Scientist: The target is a CSD domain-containing protein from Ensifer: MITGTIMRFDFNRGYGFVQPEDGSRAVYVDARALYRSGIKSIFPGQTFRFEIWKDEKGRIAARNLRL

The starting antibody Fv is: VH: QVQLVQSGAEVKKPGSSVKVSCKASGGTLSKGAVSWVRQAPGQGLEWMGWIVVKFNLVNYAQKFQGRVIITADESSNTAYMELNSLKSEDTAVYYCAKHGEGPPSPNDWDDSGVLPIWGQGTMVTVSS VL: DIVLTQTPLSLPVSLGDQASISCRSSQSLAASDGINGVHWYLQKPGQSPKLLIYKNSKRESGVPDRFSGSGSGTDFTLKISRVEAEDLGVYFCSQNVNGFYSTFGAGTKLELK

Modelled complex:
Amino acid sequence: MITGTIMRFDFNRGYGFVQPEDGSRAVYVDARALYRSGIKSIFPGQTFRFEIWKDEKGRIAARNLRL
Amino acid sequence: QVQLVQSGAEVKKPGSSVKVSCKASGGTLSKGAVSWVRQAPGQGLEWMGWIVVKFNLVNYAQKFQGRVIITADESSNTAYMELNSLKSEDTAVYYCAKHGEGPPSPNDWDDSGVLPIWGQGTMVTVSS
Amino acid sequence: DIVLTQTPLSLPVSLGDQASISCRSSQSLAASDGINGVHWYLQKPGQSPKLLIYKNSKRESGVPDRFSGSGSGTDFTLKISRVEAEDLGVYFCSQNVNGFYSTFGAGTKLELK
């Protein structure tokens, strides 16, 4: 698991990006991944621990997010 | 096409709570998000928070964190805003507003905070 | 928080005048990927706000071409080339550069002299 912060979220399309603390490229996250992780509230600068995985579309994304 | 109809005006005492409803017709709230914005008499607009209805995901303005609860019921196509511990300064018209559901453009991110669809407003008066 | 400062707060006009309303942001709005600039709303007396201009300069459907918007960075302007009676009311600029929260200017009241 890695640690990062969510700085942007397009709430109308239900996705955003988490910026890893190690400075690597921002990781895609969507509202479904947040929902499956039990996260019901977000705010800018919120820190998560999460896994990076390749989804069914081959996209590098976050899953299993924890506060 | 989407129309938002809000519940009627309310008069409340300090310390009580209010829950305003926002029912959509001509479209579904489950596609996108609903924001709540208030306007005190003679003053400007103040954003309170949003909810992504399908996933019940909320974000609250820091000023209202701990006092506001935004919820939605997909089956009734209705969003709600509850404001607790009311003070006279909470006297305002409360609006629900929704983003459009049109197809995304190449610059779709630019449209995420745009509010083309507004409810008629609900006056909440807090007085002794 | 990003503060939007509108000037003037009150703008008296005669019908047919050109009107210009300024919105200044406390931070550059050009820094956000995909979220650019300001949006403009008109609130007529007794009504809800209505979207006029989005992304600085794009007119919402049904908005007359006498409305134009411009600006970048921290400085944004809404212009009305020939004010009509239906244009009277309060104009608000807004921004949502990070997608999380919106802020609004205090409003500019466009009114008859």
């Amino acid at each position: 698991m890695i640690t990062g912060t969510i700085m942007r979220f397009d709430f109308n399309r239900g996705y955003g990006f988490v910026q890893p603390e190690d400075g690597s490229r921002a990781v895609y996250v969507d509202a479904r991944a947040l929902y499956r992780s039990g996260i019901k509230s977000i705010f800018p600068g919120q820190t998560f621990r999460f896994e990076i995985w390749k989804d069914e579309k081959g996209r590098i994304a976050a899953r299993n997010l924890r506060l | 096409q989407v129309q938002l109809v809000q519940s009627g005006a309310e008069v409340k005492k300090p310390g009580s709570s209010v829950k305003v409803s926002c029912k959509a017709s001509g479209g579904t709230l489950s596609k996108g998000a609903v924001s709540w914005v208030r306007q005190a008499p003679g003053q400007g607009l103040e954003w309170m928070g949003w909810i992504v209805v399908k996933f019940n995901l909320v974000n609250y303005a820091q000023k209202f964190q701990g006092r506001v609860i935004i919820t939605a019921d997909e089956s009734s196509n209705t969003a709600y805003m509850e404001l607790n511990s009311l003070k006279s300064e909470d006297t305002a018209v409360y609006y629900c507003a929704k983003h459009g559901e049109g197809p995304p453009s190449p610059n779709d991110w630019d449209d995420s905070g745009v509010l083309p669809i507004w409810g008629q407003g609900t006056m909440v008066t807090v007085s002794s | 928080d990003i503060v939007l400062t509108q000037t003037p707060l009150s703008l008296p006009v005669s019908l047919g005048d050109q009107a210009s309303i300024s919105c200044r942001s406390s931070q550059s709005l050009a820094a956000s990927d995909g979220i650019n600039g300001v949006h403009w709303y008109l609130q007529k007396p007794g009504q809800s706000p209505k979207l006029l201009i989005y992304k600085n300069s794009k007119r919402e459907s049904g908005v007359p071409d006498r409305f134009s918007g411009s600006g970048s960075g921290t400085d944004f302007t809404l212009k009305i080339s020939r004010v009509e009676a239906e244009d009277l009311g309060v104009y608000f600029c807004s921004q949502n550069v990070n997608g999380f929260y919106s802020t609004f200017g205090a409003g500019t009241k466009l009114e008859l002299k």

Colleague: All structures and binding effects here are computed predictions, not measurements.

Scientist: Numbering each chain sequentially, with H: for heavy, L: for light and no prefix for the target, evaluate H:F55→I, H:G100→A and L:S32→E together.

Colleague: Predicted affinity decreases sharply. H:F55 lies against helix residues A31, R32 and Y35, the H:G100 backbone hydrogen-bonds to N12, and L:S32 grazes R8. Isoleucine may cover the helix less well, but the variant has no reliable pose, and the mutations cannot be judged separately.

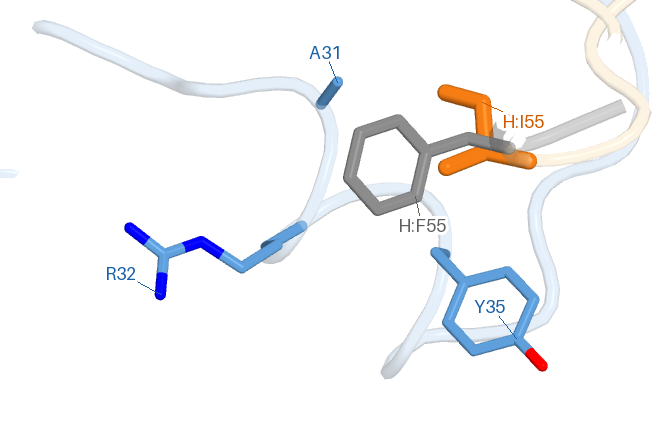
H:F55→I beside A31, R32 and Y35, with the old side chain gray, the new one orange and target residues blue. In every panel, a dashed line is a polar contact in that particular model; a bond that most other predictions lack is treated as absent in the text.

Scientist: Claim: H:L57→G with H:S112→L beats the working design. Agree or disagree?

Colleague: Disagree; it is predicted to bind far worse. H:L57 nestles against F9, K40, S41 and I42, while H:S112 meets D10. Glycine probably leaves a hollow, though the new arrangement is uncertain.

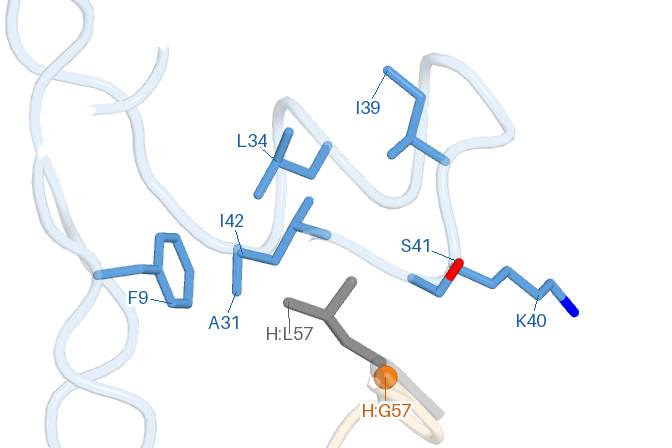
H:L57→G near F9, K40, S41 and I42.

Scientist: Tell me whether H:L57→A alone improves affinity.

Colleague: No, predicted affinity drops steeply, with no dependable placement. This isolates H:L57 and suggests that a methyl group cannot replace leucine's hydrophobic reach toward F9 and I42.

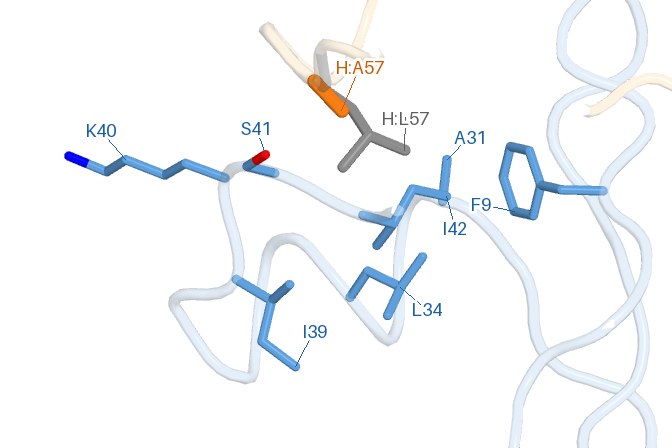
H:L57→A laid onto the earlier design's pose, near F9, K40, S41 and I42.

Scientist: How do H:W50→N, H:L57→Q and L:F100→L change affinity?

Colleague: They are expected to lower it. H:W50 contacts F9, F11 and I42, and L:F100 spans I6 through F9 and I42 through P44. The new contacts are unresolved, but polar amides at H:50 and H:57 plausibly suit this greasy surface poorly.

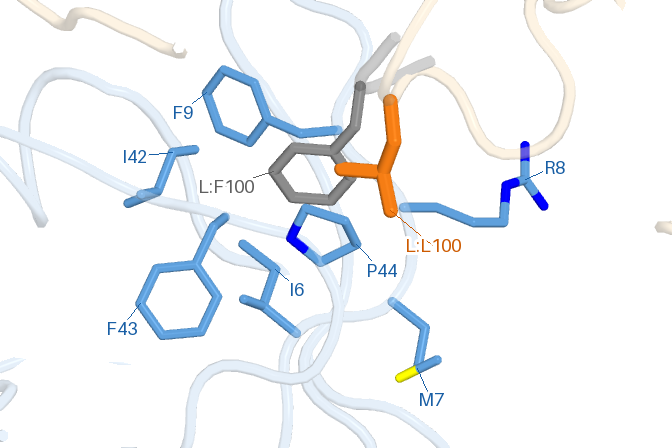
L:F100→L laid onto the earlier design's pose, near I6, F9, F43 and P44.

Scientist: How do H:N59→K and H:G100→S alter recognition?

Colleague: Modelled recognition worsens, and no clear pose emerges. H:N59 only skims I42, F43 and P44. Lysine would bring charge near that nonpolar patch, while serine might disturb the H:G100 backbone bond to N12.

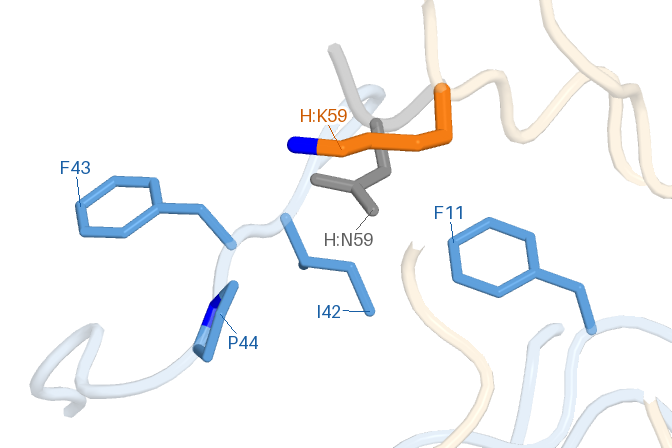
H:N59→K near F11, I42, F43 and P44.

Scientist: Would H:W109→Q with L:F100→V be a gain or a loss?

Colleague: A predicted loss. H:W109 rests on R8, F9, D10 and Y15. Removing both its ring and that of L:F100 probably sacrifices broad packing, though the variant cannot be placed reliably.

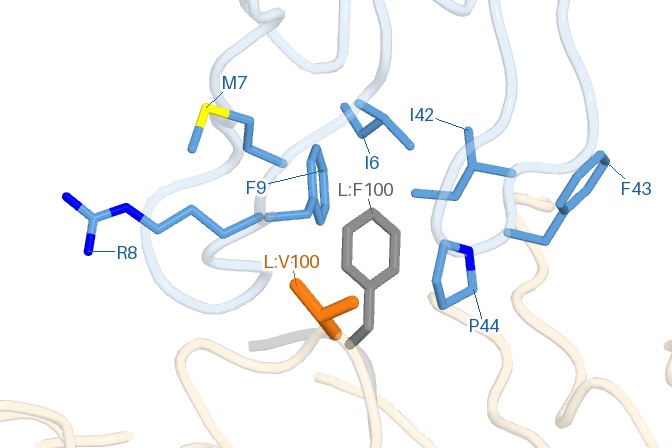
L:F100→V near I6, F9, F43 and P44.

Scientist: Evaluate the effect of H:N56→S with L:F100→Y.

Colleague: Computed affinity decreases greatly. H:N56 merely brushes K40, whereas tyrosine adds a hydroxyl in the largely nonpolar surroundings of L:F100. Burying it could be costly, but there is no trustworthy pose to confirm this.

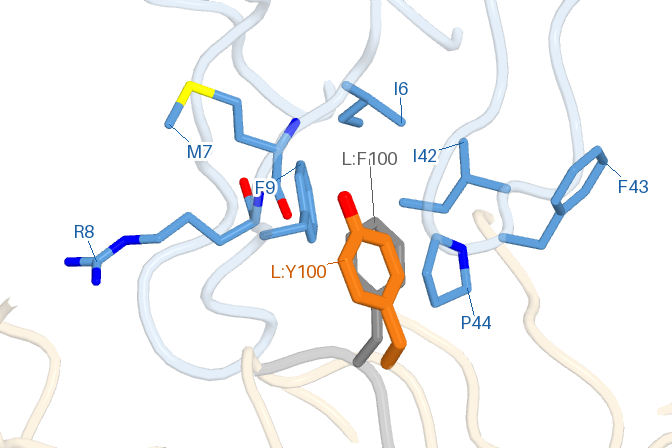
L:F100→Y near I6, F9, I42 and P44.

Scientist: Claim: H:G113→E makes a better binder. Agree?

Colleague: Disagree; modelled binding is far worse, with no settled pose. H:G113 just reaches F11, so lost contacts explain little. There may be no room for a charged side chain, or the loop may need glycine's flexibility.

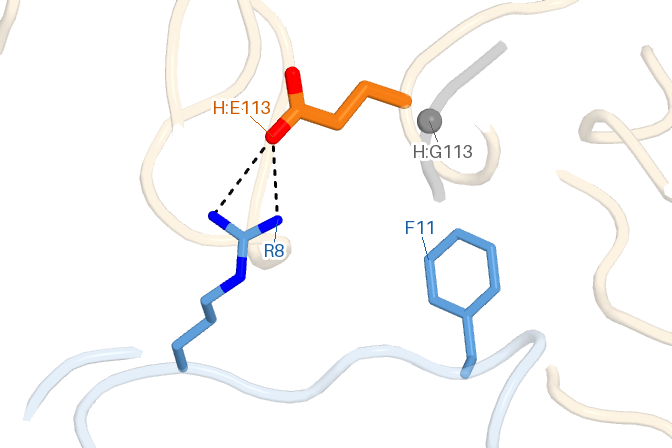
H:G113→E near R8 and F11.

Scientist: Does H:A33→G improve affinity?

Colleague: Yes, predicted affinity improves greatly. Alanine's packing against F11 gives way to a backbone hydrogen bond with N12. H:H99 also gains a hydrogen bond to N12, and L:N98 now meets R8. Losing the methyl may let the target settle closer. This becomes the working design.

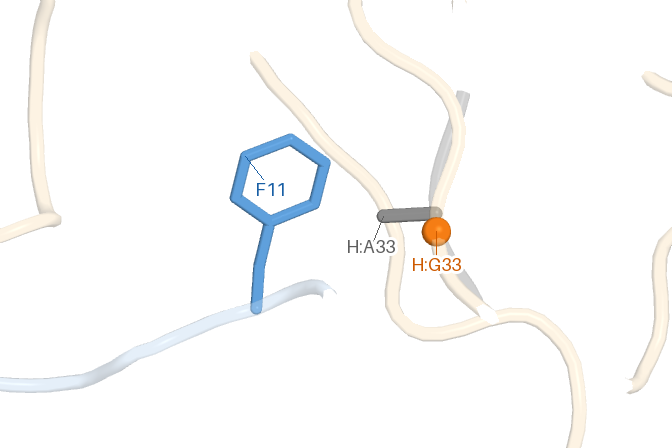
H:A33→G beside F11.

Scientist: How do H:W50→F and H:S105→A change affinity?

Colleague: They lower it sharply in the prediction. The smaller ring keeps F11 but loses F9 and I42. H:105 goes from grazing R13 to a backbone bond with Y15, yet H:V58 loses its backbone bond to I42, and H:H99 its bond to N12. Tryptophan's breadth may hold these regions in register.

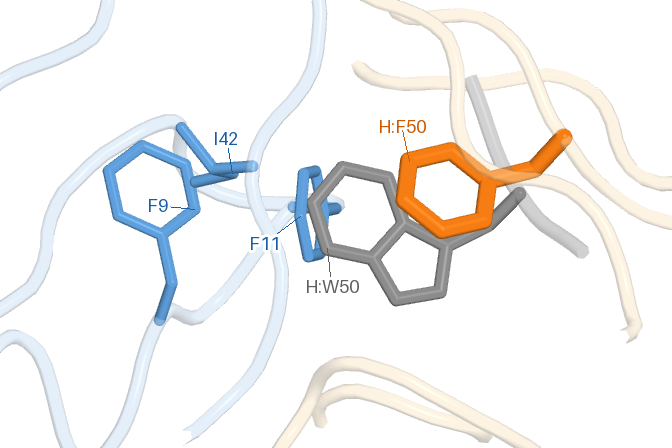
H:W50→F near F9, F11 and I42.

Scientist: How do H:N56→S and H:V58→T alter recognition?

Colleague: Predicted recognition improves. Threonine keeps valine's branched shape and backbone bonds to K40 and I42, and adds hydrogen bonds to S41 and the K40 backbone. H:S56 still only brushes K40, so threonine is the likelier contributor, though no variant isolates it. Both join the working design.

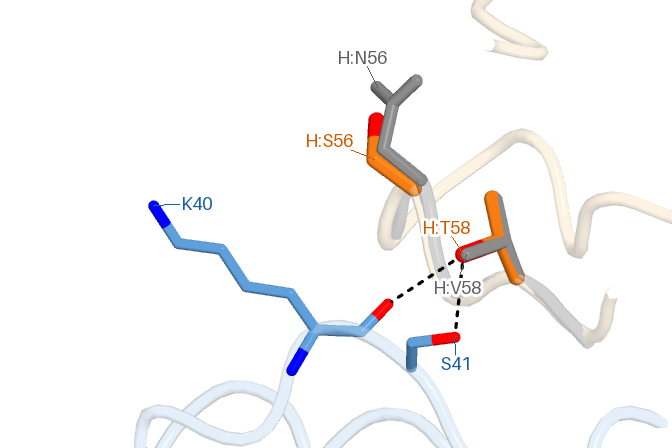
H:V58→T and H:N56→S beside K40 and S41.

Scientist: Would H:H99→N with L:F100→Y be a gain or a loss?

Colleague: A large predicted loss, leaving the pose uncertain. H:H99 touches and hydrogen-bonds to N12, which the shorter asparagine may do less well. Tyrosine at L:100 again accompanies a steep drop, though again with another mutation.

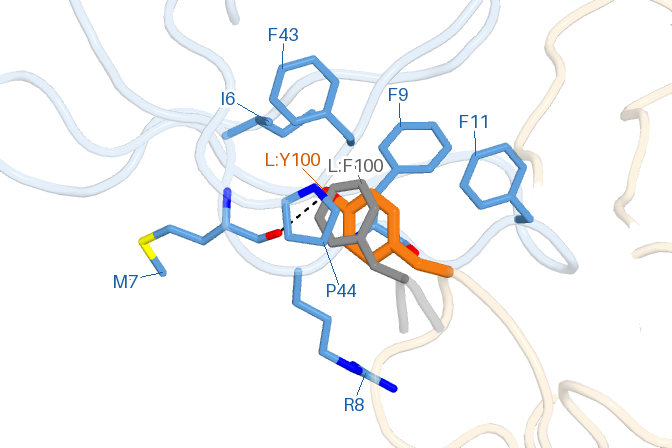
L:F100→Y near I6, F9, F11 and P44.

Scientist: Evaluate H:K54→R, H:L115→D and L:G99→N together.

Colleague: Predicted affinity decreases. H:54 no longer sits near the like-charged R32, H:115 loses a faint contact with F11, and L:99 shifts from skimming F9 to resting on D10. The cost may lie in hydrogen bonds lost elsewhere: H:H99 to N12, H:W109 to Y15, and the L:N98 backbone to F9.

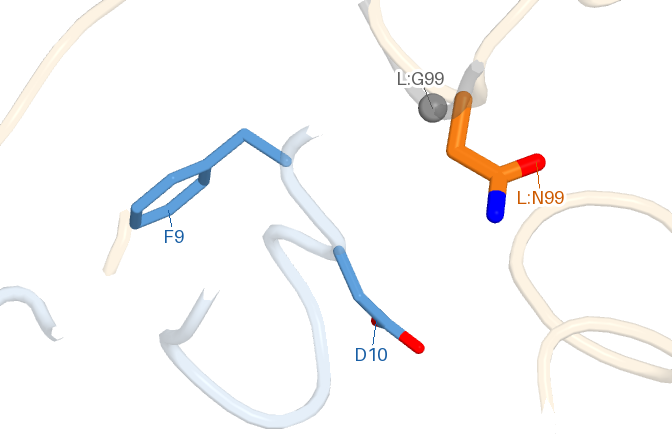
L:G99→N beside F9 and D10.

Scientist: Claim: combining H:F55→L, L:N98→T and L:F100→W beats the working design. Agree or disagree?

Colleague: Disagree; expected binding is far worse, and the new contacts are unclear. Leucine removes the ring facing the helix, branched threonine may strain the backbone pairing with F9, and tryptophan may crowd the patch around I6 and P44.

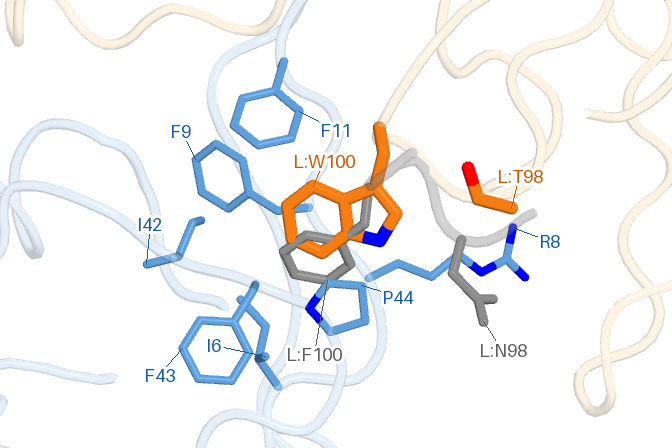
L:F100→W and L:N98→T near I6, R8, F9 and P44.

Scientist: Tell me whether H:H99→N, H:P104→D and H:W109→D improve affinity.

Colleague: No, computed affinity drops heavily. H:N99 touches F11 and N12 without histidine's hydrogen bond, and H:104 has no lasting contact either way. H:D109 only grazes R13, giving up tryptophan's spread over R8, F9, D10, R13 and Y15, plausibly the main cost. The H:D111 salt bridge to R13 also disappears.

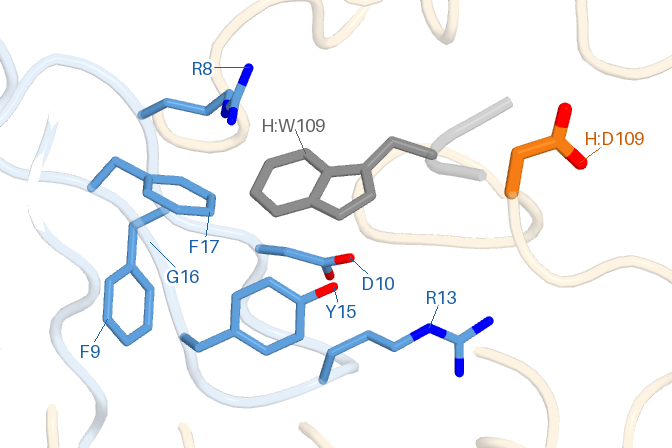
H:W109→D near R8, F9, D10, R13 and Y15.

Scientist: How do H:F55→Y, H:H99→P and L:F100→L change affinity?

Colleague: They are predicted to raise it. H:Y55 keeps a ring on A31, R32 and Y35. H:P99 gives up the hydrogen bond but fits against F11 and N12, while L:L100 retains just I6, R8 and P44. H:G33 bonds to N12 again, and H:D108 takes over the Y15 hydrogen bond from H:W109. Proline may favorably shape the loop, but no mutation can be credited alone. All three are kept.

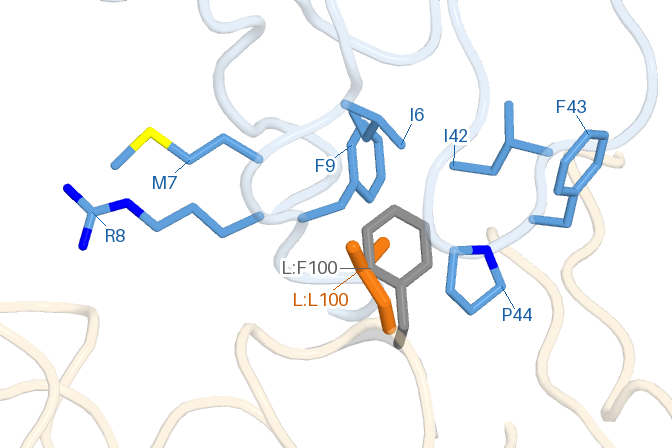
L:F100→L near I6, R8, F9 and P44.

Scientist: Which design is best overall?

Colleague: The one carrying H:A33→G, H:F55→Y, H:N56→S, H:V58→T, H:H99→P and L:F100→L, predicted to bind far better than the start: VH: QVQLVQSGAEVKKPGSSVKVSCKASGGTLSKGGVSWVRQAPGQGLEWMGWIVVKYSLTNYAQKFQGRVIITADESSNTAYMELNSLKSEDTAVYYCAKPGEGPPSPNDWDDSGVLPIWGQGTMVTVSS VL: DIVLTQTPLSLPVSLGDQASISCRSSQSLAASDGINGVHWYLQKPGQSPKLLIYKNSKRESGVPDRFSGSGSGTDFTLKISRVEAEDLGVYFCSQNVNGLYSTFGAGTKLELK

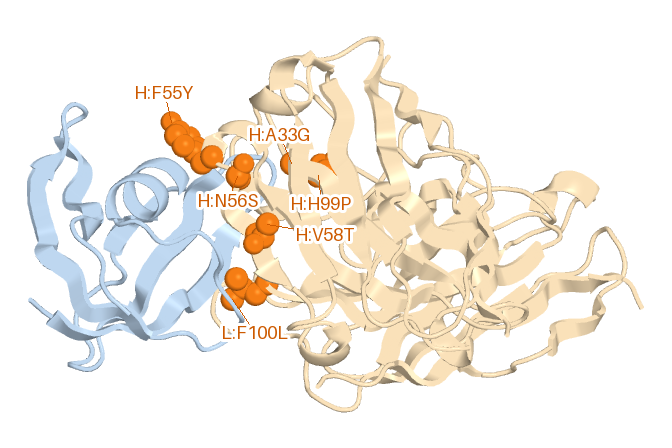
The whole final complex, with the target pale blue, the binder pale orange and side chains that differ from the start as orange spheres.

Scientist: What does this target want from a binder?

Colleague: The predictions favor substantial hydrophobic side chains around F9, F11 and I42, supplied by H:W50 and H:L57, with H:W109 spread over R8 through D10 and Y15, and an aromatic H:55 against the helix. Around that core they favor glycine at H:33 near N12, threonine at H:58 along K40 through I42, and the L:N98 backbone paired with F9. Aspartates meet the arginines: H:D108 and H:D111 at R13, and L:D33 at R8. Proline at H:99 and leucine at L:100 fit, at least alongside H:Y55.

The clearest things to avoid are shrinking H:L57 and putting glutamate at H:113. Judging only from combined mutations, the predictions also disfavor replacing either tryptophan or H:G100, asparagine at H:99, and anything larger than phenylalanine at L:100.